User: The target is a GPP34 family phosphoprotein from Rhodococcus rhodnii.

Target sequence: MAATPTLAEDLLLLLFDPRSGTIAGEGTLFYTLGGAILAELARSGKVTVEGRRVATADTTPPADPFLAEQWERIGARPRSVQTVIAEVGPRLRAPVLDRLVERGDIRLTAISRG

Starting minibinder: MKKIKFEKFLEKIEDDEDDDGKFSRKEILKELASFQLDYDNGLSEEIKSEEGFFKVLSKIVEYLIKN

This is the structural model for those sequences.
């Protein structure tokens, strides 16, 4: 199993209170999770950074299917960090929560409607 | 989010390893979580709107991913 925790998963877990089952500040949180996605891809060499713009590197996609999906959304055309976060972030809620449930770190009893 | 649990959670996360000029996994998590929590708790005096949040977030991310 190569399902290493992503930064976005760990960040959400840090910000999420499983006993209450709520996520405060959802309007901004998922953009911050988008930032975590970019940071992870940059650290692993899957995106290139030129000035204030990012693009996928001409390399093999990330092995993690969740990261590969986000990597594909970023694309090879250089775009500003803000634009990329706006593209990636809003789509992260369901897959990040699903992965935390799969890890056994949270239960979806109170937040499944997200 | 509990402050005590935040510190204990960070202790569980293995740092990436070296200091090759890149921010470690733990450093990135700390910066992003702290930024979000400050905003959620009303402690970000310069940020008055979600638009302002996104602008500052983008600059933080640009800084974290340099190199």

Reply: All structures and outcomes here come from computation, with no affinity measured.

User: What do Phe23→Arg, Ala33→Val and Glu50→Gln do to the binder?

Reply: Predicted affinity is essentially unchanged, so the starting design remains the current lead. Loop residue 23 still hydrogen-bonds to target Arg43 through its backbone, which needs no particular side chain. Val33 in helix 2 reaches target Leu11 and Leu14 better than alanine, but neighbouring binder Leu32 loses contacts.

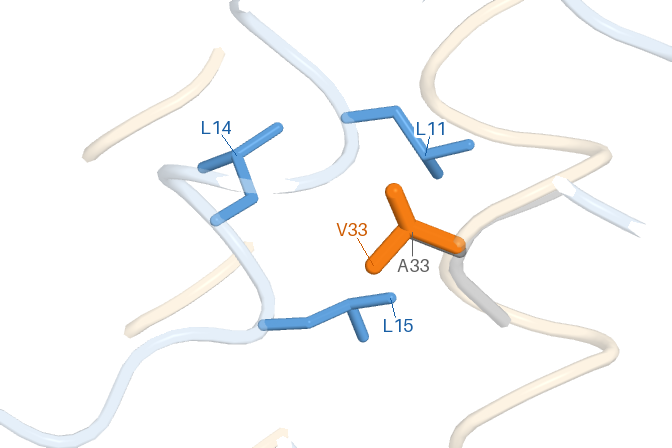
Ala33→Val beside target Leu11, Leu14 and Leu15, with the old side chain gray, the new orange and the target blue. Throughout, dashed lines are the polar contacts of just the one model drawn; the discussion ignores those that don't recur across predictions.

User: And Lys2→Asn, Phe53→Thr and Val61→Phe?

Reply: This mutant is predicted to bind far worse, with no reliable pose. In the lead, Lys2 pairs with target Asp17, Phe53 rests on target Thr28, and Val61 in helix 3 nestles among target Gly35, Leu38, Val81 and Ile85. Phenylalanine may overfill that site, though any of the mutations could contribute.

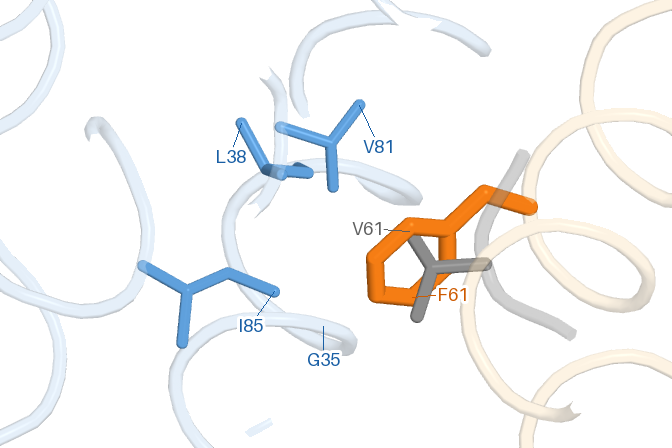
Val61→Phe with target Gly35, Leu38, Val81 and Ile85.

User: What about Glu17→Ser, Ser24→Gln and Phe54→Ile?

Reply: Predicted binding is about the same, and the lead stays. The two loop positions only grazed target Arg43 to begin with. Ile54 in helix 3 keeps the contact with target Tyr31 and adds Ile85, suggesting a ring is unnecessary here.

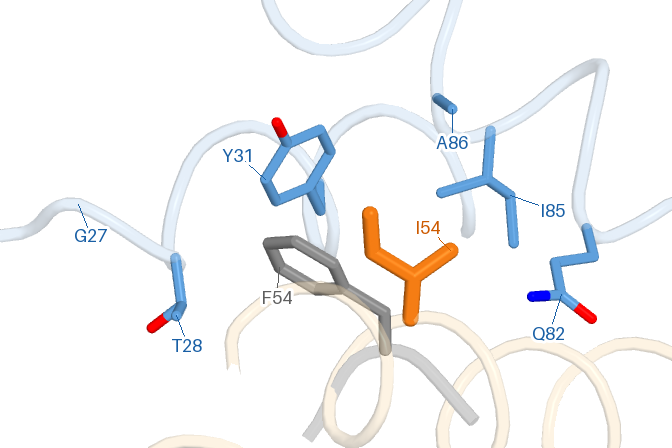
Phe54→Ile near target Tyr31, Gln82 and Ile85.

User: How do Phe6→Leu, Glu17→Met and Phe53→Leu fare?

Reply: They are predicted to destabilize the complex. Leu6 in helix 1 still meets target Leu14, Leu53 still meets target Thr28, and Met17 has no lasting contact. Leucine may cover these surfaces less fully than phenylalanine, but the contacts give no clear cause.

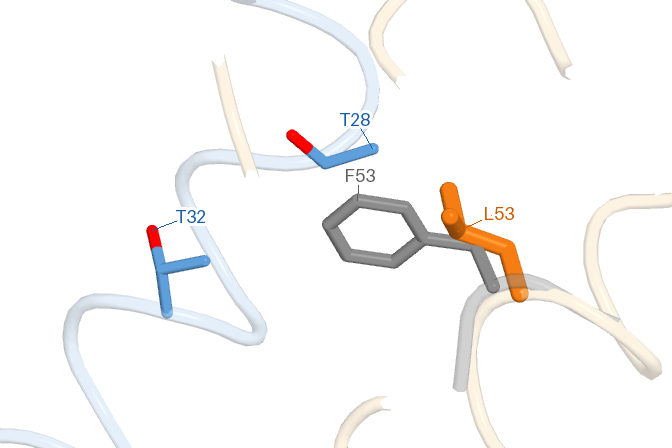
Phe53→Leu beside target Thr28 and Thr32.

User: And Met1→His, Ile28→Val and Leu32→His?

Reply: Predicted affinity decreases sharply, and the pose becomes uncertain. Met1 lies off the interface, but in the lead's helix 2, Ile28 touches target Leu7, Ala39 and Arg43, and Leu32 touches target Leu11, Thr32 and Ala36. Shortening one and making the other polar plausibly disrupts this largely hydrophobic patch.

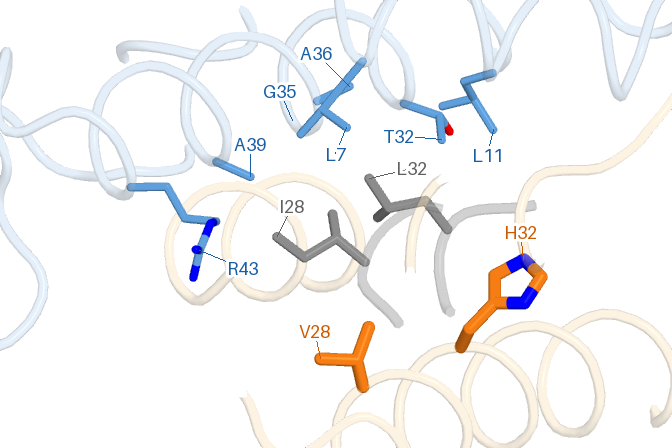
Leu32→His and Ile28→Val overlaid on the earlier pose, near target Leu7, Leu11, Ala36 and Ala39.

User: What happens with Gln36→His, Phe54→Asn and Val56→Gly?

Reply: This mutant is predicted to bind better and becomes the current lead. His36 in helix 2 retains glutamine's contacts with target Leu15, Leu29 and Thr32, and adds hydrogen bonds to the backbone of target Ala24 and Gly25. Binder Asp40 also bonds to Gly25. Asn54 still touches target Tyr31, while position 56 makes no contact. A ring that both packs and hydrogen-bonds seems suited to this target loop, though its effect is not isolated.

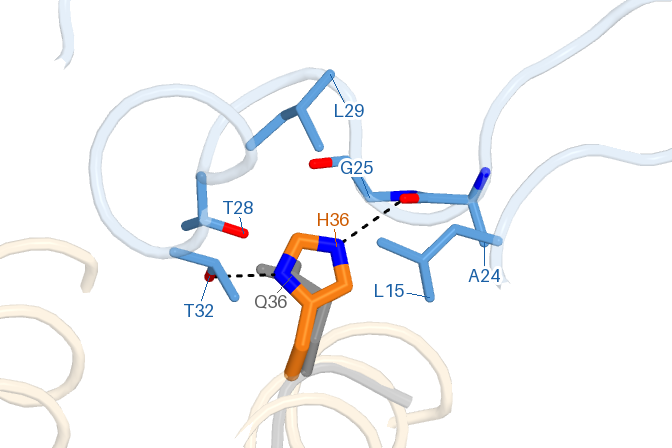
Gln36→His among target Leu15, Ala24, Gly25, Thr28, Leu29 and Thr32.

User: What about Ile13→Ser, Asp19→Ser and Asn54→Ser?

Reply: Predicted affinity decreases. Ser54 gains a hydrogen bond to target Gln82, but helix 1 loses Ile13's packing against target Asp10, and the following loop loses Asp19's salt bridge to target Arg43. Those losses may outweigh the gain.

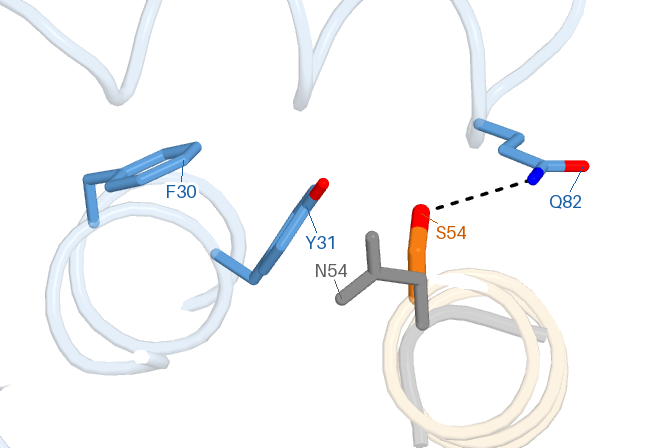
Asn54→Ser near target Phe30, Tyr31 and Gln82.

User: And Asp15→Glu, Asp16→Ser and Asp38→Met?

Reply: Together they are predicted to stabilize the complex, giving a new lead. Ser16 in helix 1 gives up aspartate's salt bridge to target Arg43, and the other two positions touch the target neither before nor after. The contacts do not explain the gain.

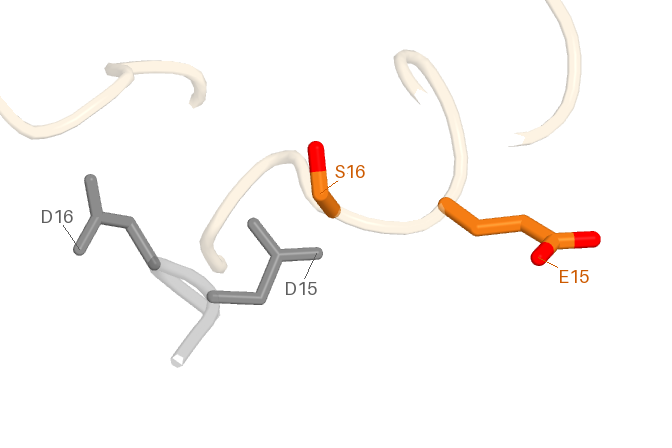
Asp16→Ser and Asp15→Glu, with the old binder overlaid on the new pose and no target residue near enough to draw.

User: How about Tyr39→Phe, Ser49→Thr and Leu64→Ile?

Reply: The mutant is predicted to bind worse. Phe39 in helix 2 lies against target Thr28 as tyrosine did, loop residue 49 stays clear, and Ile64 in helix 3 only brushes target Ala39. No lost contact accounts for this.

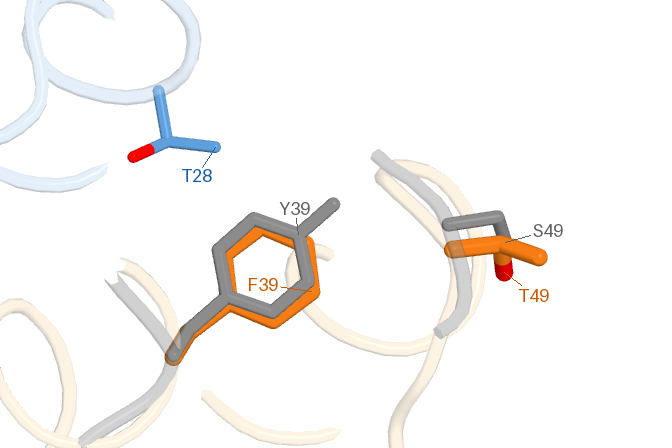
Tyr39→Phe and Ser49→Thr, with target Thr28.

User: What do Asp40→Asn, Leu57→Asn and Glu62→Lys do?

Reply: They are predicted to destabilize the complex. Asn40 trades the hydrogen bond to target Gly25 for one to Thr28. In helix 3, Asn57 bonds to the backbone of target Tyr31 but loses leucine's packing on target Thr32. Lys62 replaces a salt bridge to target Arg52 with a like charge. The new hydrogen bonds apparently fail to compensate.

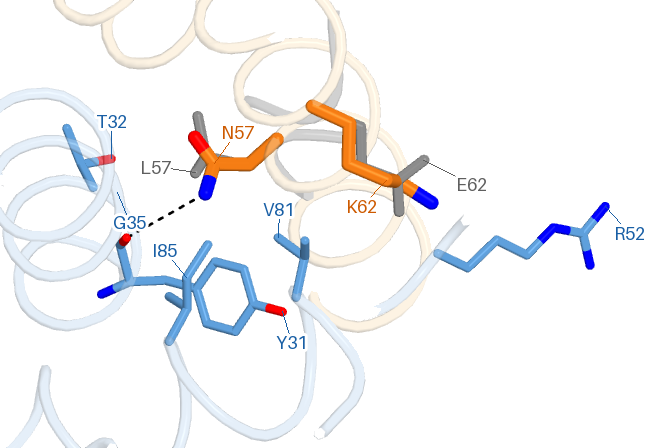
Leu57→Asn and Glu62→Lys near target Tyr31, Thr32, Arg52 and Val81.

User: And Ser24→Tyr, Leu37→Tyr and Phe53→Asn?

Reply: Predicted affinity decreases greatly, leaving no dependable pose. In the lead, Ser24 skims target Arg43, Leu37 in helix 2 meets target Leu15, and Phe53 covers target Thr28. Crowding at 37 or lost hydrophobic surface at 53 could be responsible.

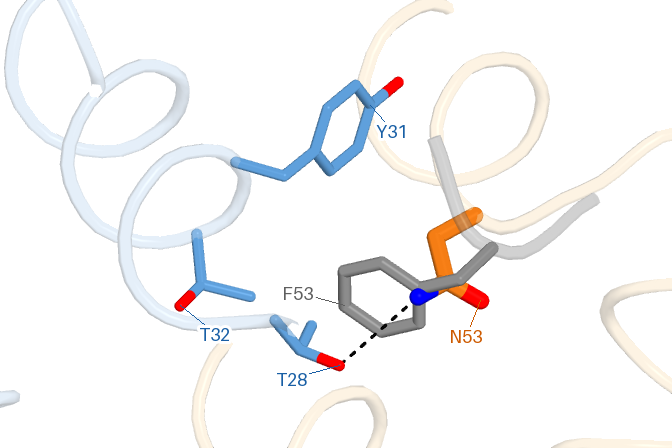
Phe53→Asn near target Thr28, Tyr31 and Thr32.

User: What about Glu31→Ser, Ser34→Asp and Lys55→Tyr?

Reply: Predicted affinity increases, and this mutant becomes the current lead. Positions 31 and 34 in helix 2 stay off the target, and Tyr55 in helix 3 grazes target Gln82, like the lysine before it. Binder Ser58 even loses a hydrogen bond to target Tyr31, and binder Lys59 approaches the like-charged target Arg52, so the contacts leave the improvement unexplained.

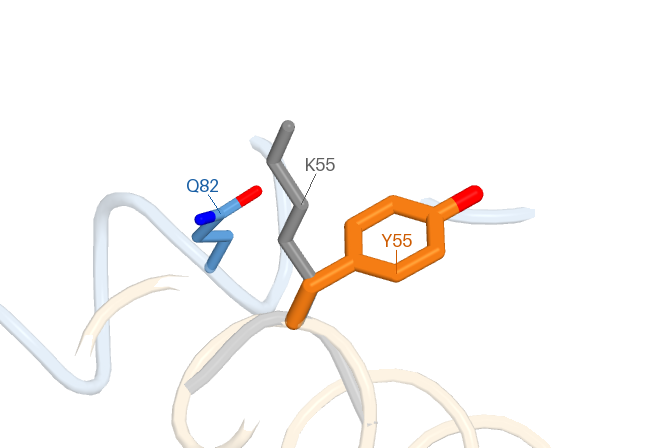
Lys55→Tyr beside target Gln82.

User: How do Leu29→Met, Asn54→Val and Val61→Thr fare?

Reply: This combination is predicted to bind worse. Met29 in helix 2 exchanges target Leu14 for Leu7, and Val54 adds contact with target Gln82. Thr61 loses target Ile85, and binder Ile65 loses target Leu38. Threonine matches valine's shape, but its hydroxyl probably suits that hydrophobic site poorly.

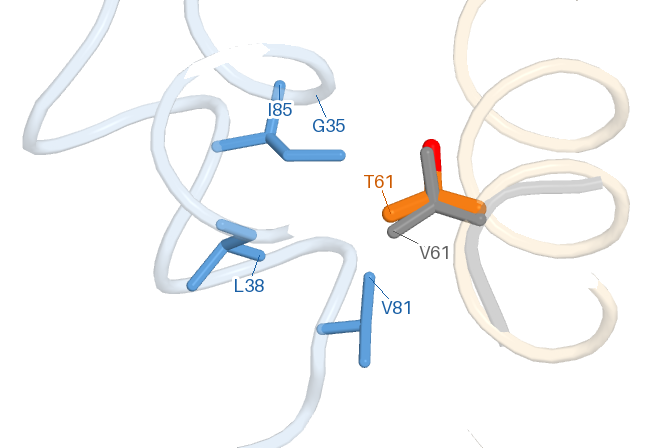
Val61→Thr among target Gly35, Leu38, Val81 and Ile85.

User: And Phe23→Leu, Leu29→Lys and Leu32→Val?

Reply: They are predicted to destabilize the complex severely, and no trustworthy pose emerges. Position 23 tolerated arginine earlier, which points toward helix 2. Lys29 could pair with target Asp10, but would bring a charge to where leucine meets target Leu11 and Leu14. Val32 may fall short of target Ala36.

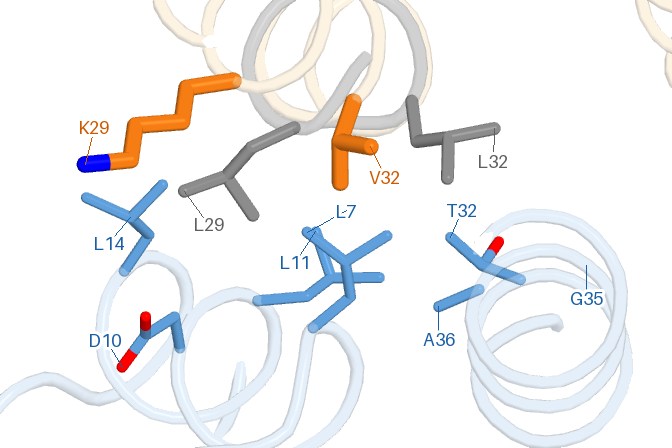
Leu29→Lys and Leu32→Val overlaid on the earlier pose, near target Asp10, Leu11, Leu14 and Ala36.

User: What happens with His36→Phe, Phe53→Trp and Lys66→Leu?

Reply: The mutant is predicted to bind much worse. Phe36 still touches target Leu15, Thr28 and Leu29, but cannot form histidine's hydrogen bonds to target Ala24, Gly25 and Thr32. Binder Asp40 also loses Gly25. Trp53 adds target Tyr31 and Leu66 settles against target Val49, yet extra packing seems no substitute for the polar network.

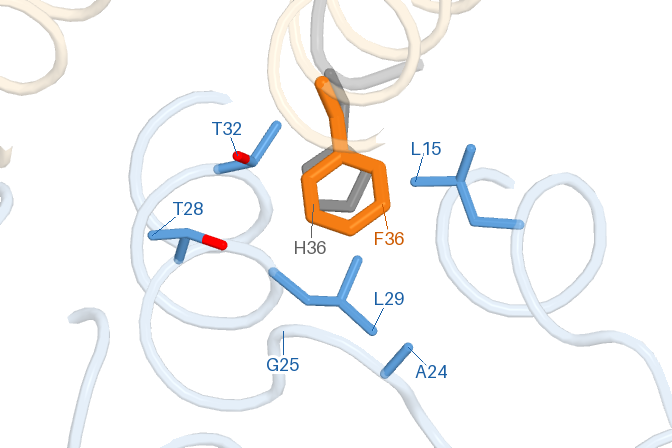
His36→Phe among target Leu15, Ala24, Gly25, Thr28, Leu29 and Thr32.

User: And Leu29→Ser, Glu50→Asp and Glu62→Asn?

Reply: Predicted affinity decreases steeply. Ser29 bonds to the backbone of target Leu7 but abandons Leu11 and Leu14. In helix 3, Asp50 hardly reaches target Thr28, and Asn62 loses target Arg52 and most contact with Val81. All three side chains are smaller and probably leave gaps.

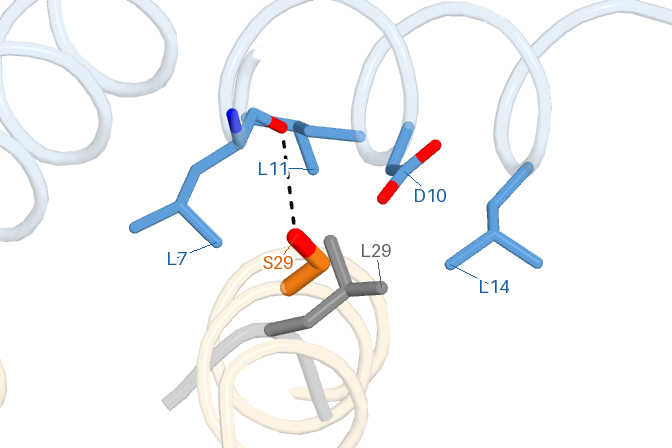
Leu29→Ser near target Leu7, Asp10, Leu11 and Leu14.

User: Which design is best overall, and what does this target want?

Reply: The best carries Asp15→Glu, Asp16→Ser, Glu31→Ser, Ser34→Asp, Gln36→His, Asp38→Met, Phe54→Asn, Lys55→Tyr and Val56→Gly. It is predicted to bind far better than the start, with a confidently modelled interface.

Its sequence is: MKKIKFEKFLEKIEESEDDDGKFSRKEILKSLADFHLMYDNGLSEEIKSEEGFNYGLSKIVEYLIKN

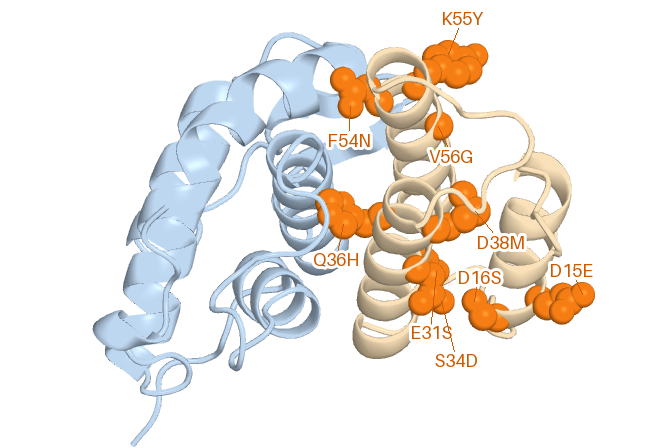
The final complex, with the target pale blue, the binder pale orange and side chains differing from the start as orange spheres.

Binder helices 2 and 3 carry the interface, though grouped mutations make single-position preferences inferences. In helix 2, the predictions favor leucines at 29, 32 and 37 against target Leu11, Leu14, Ala36 and Leu15. They favor a ring that can hydrogen-bond, His36, alongside Asp40 at the target's Ala24–Gly25 loop. Arg25, never varied, pairs with target Asp10.

In helix 3, they favor Phe53 on target Thr28, hydrophobic Leu57 against target Tyr31 and Thr32, compact nonpolar Val61 by target Leu38, Val81 and Ile85, and a long acidic Glu62 near target Arg52. Ile65, also unvaried, extends the hydrophobic face.

The predictions disfavor polar residues at binder positions 29, 32, 57 and 61, extra bulk at 61, a positive charge at 62, a purely hydrophobic ring at 36, and every tested replacement of Phe53.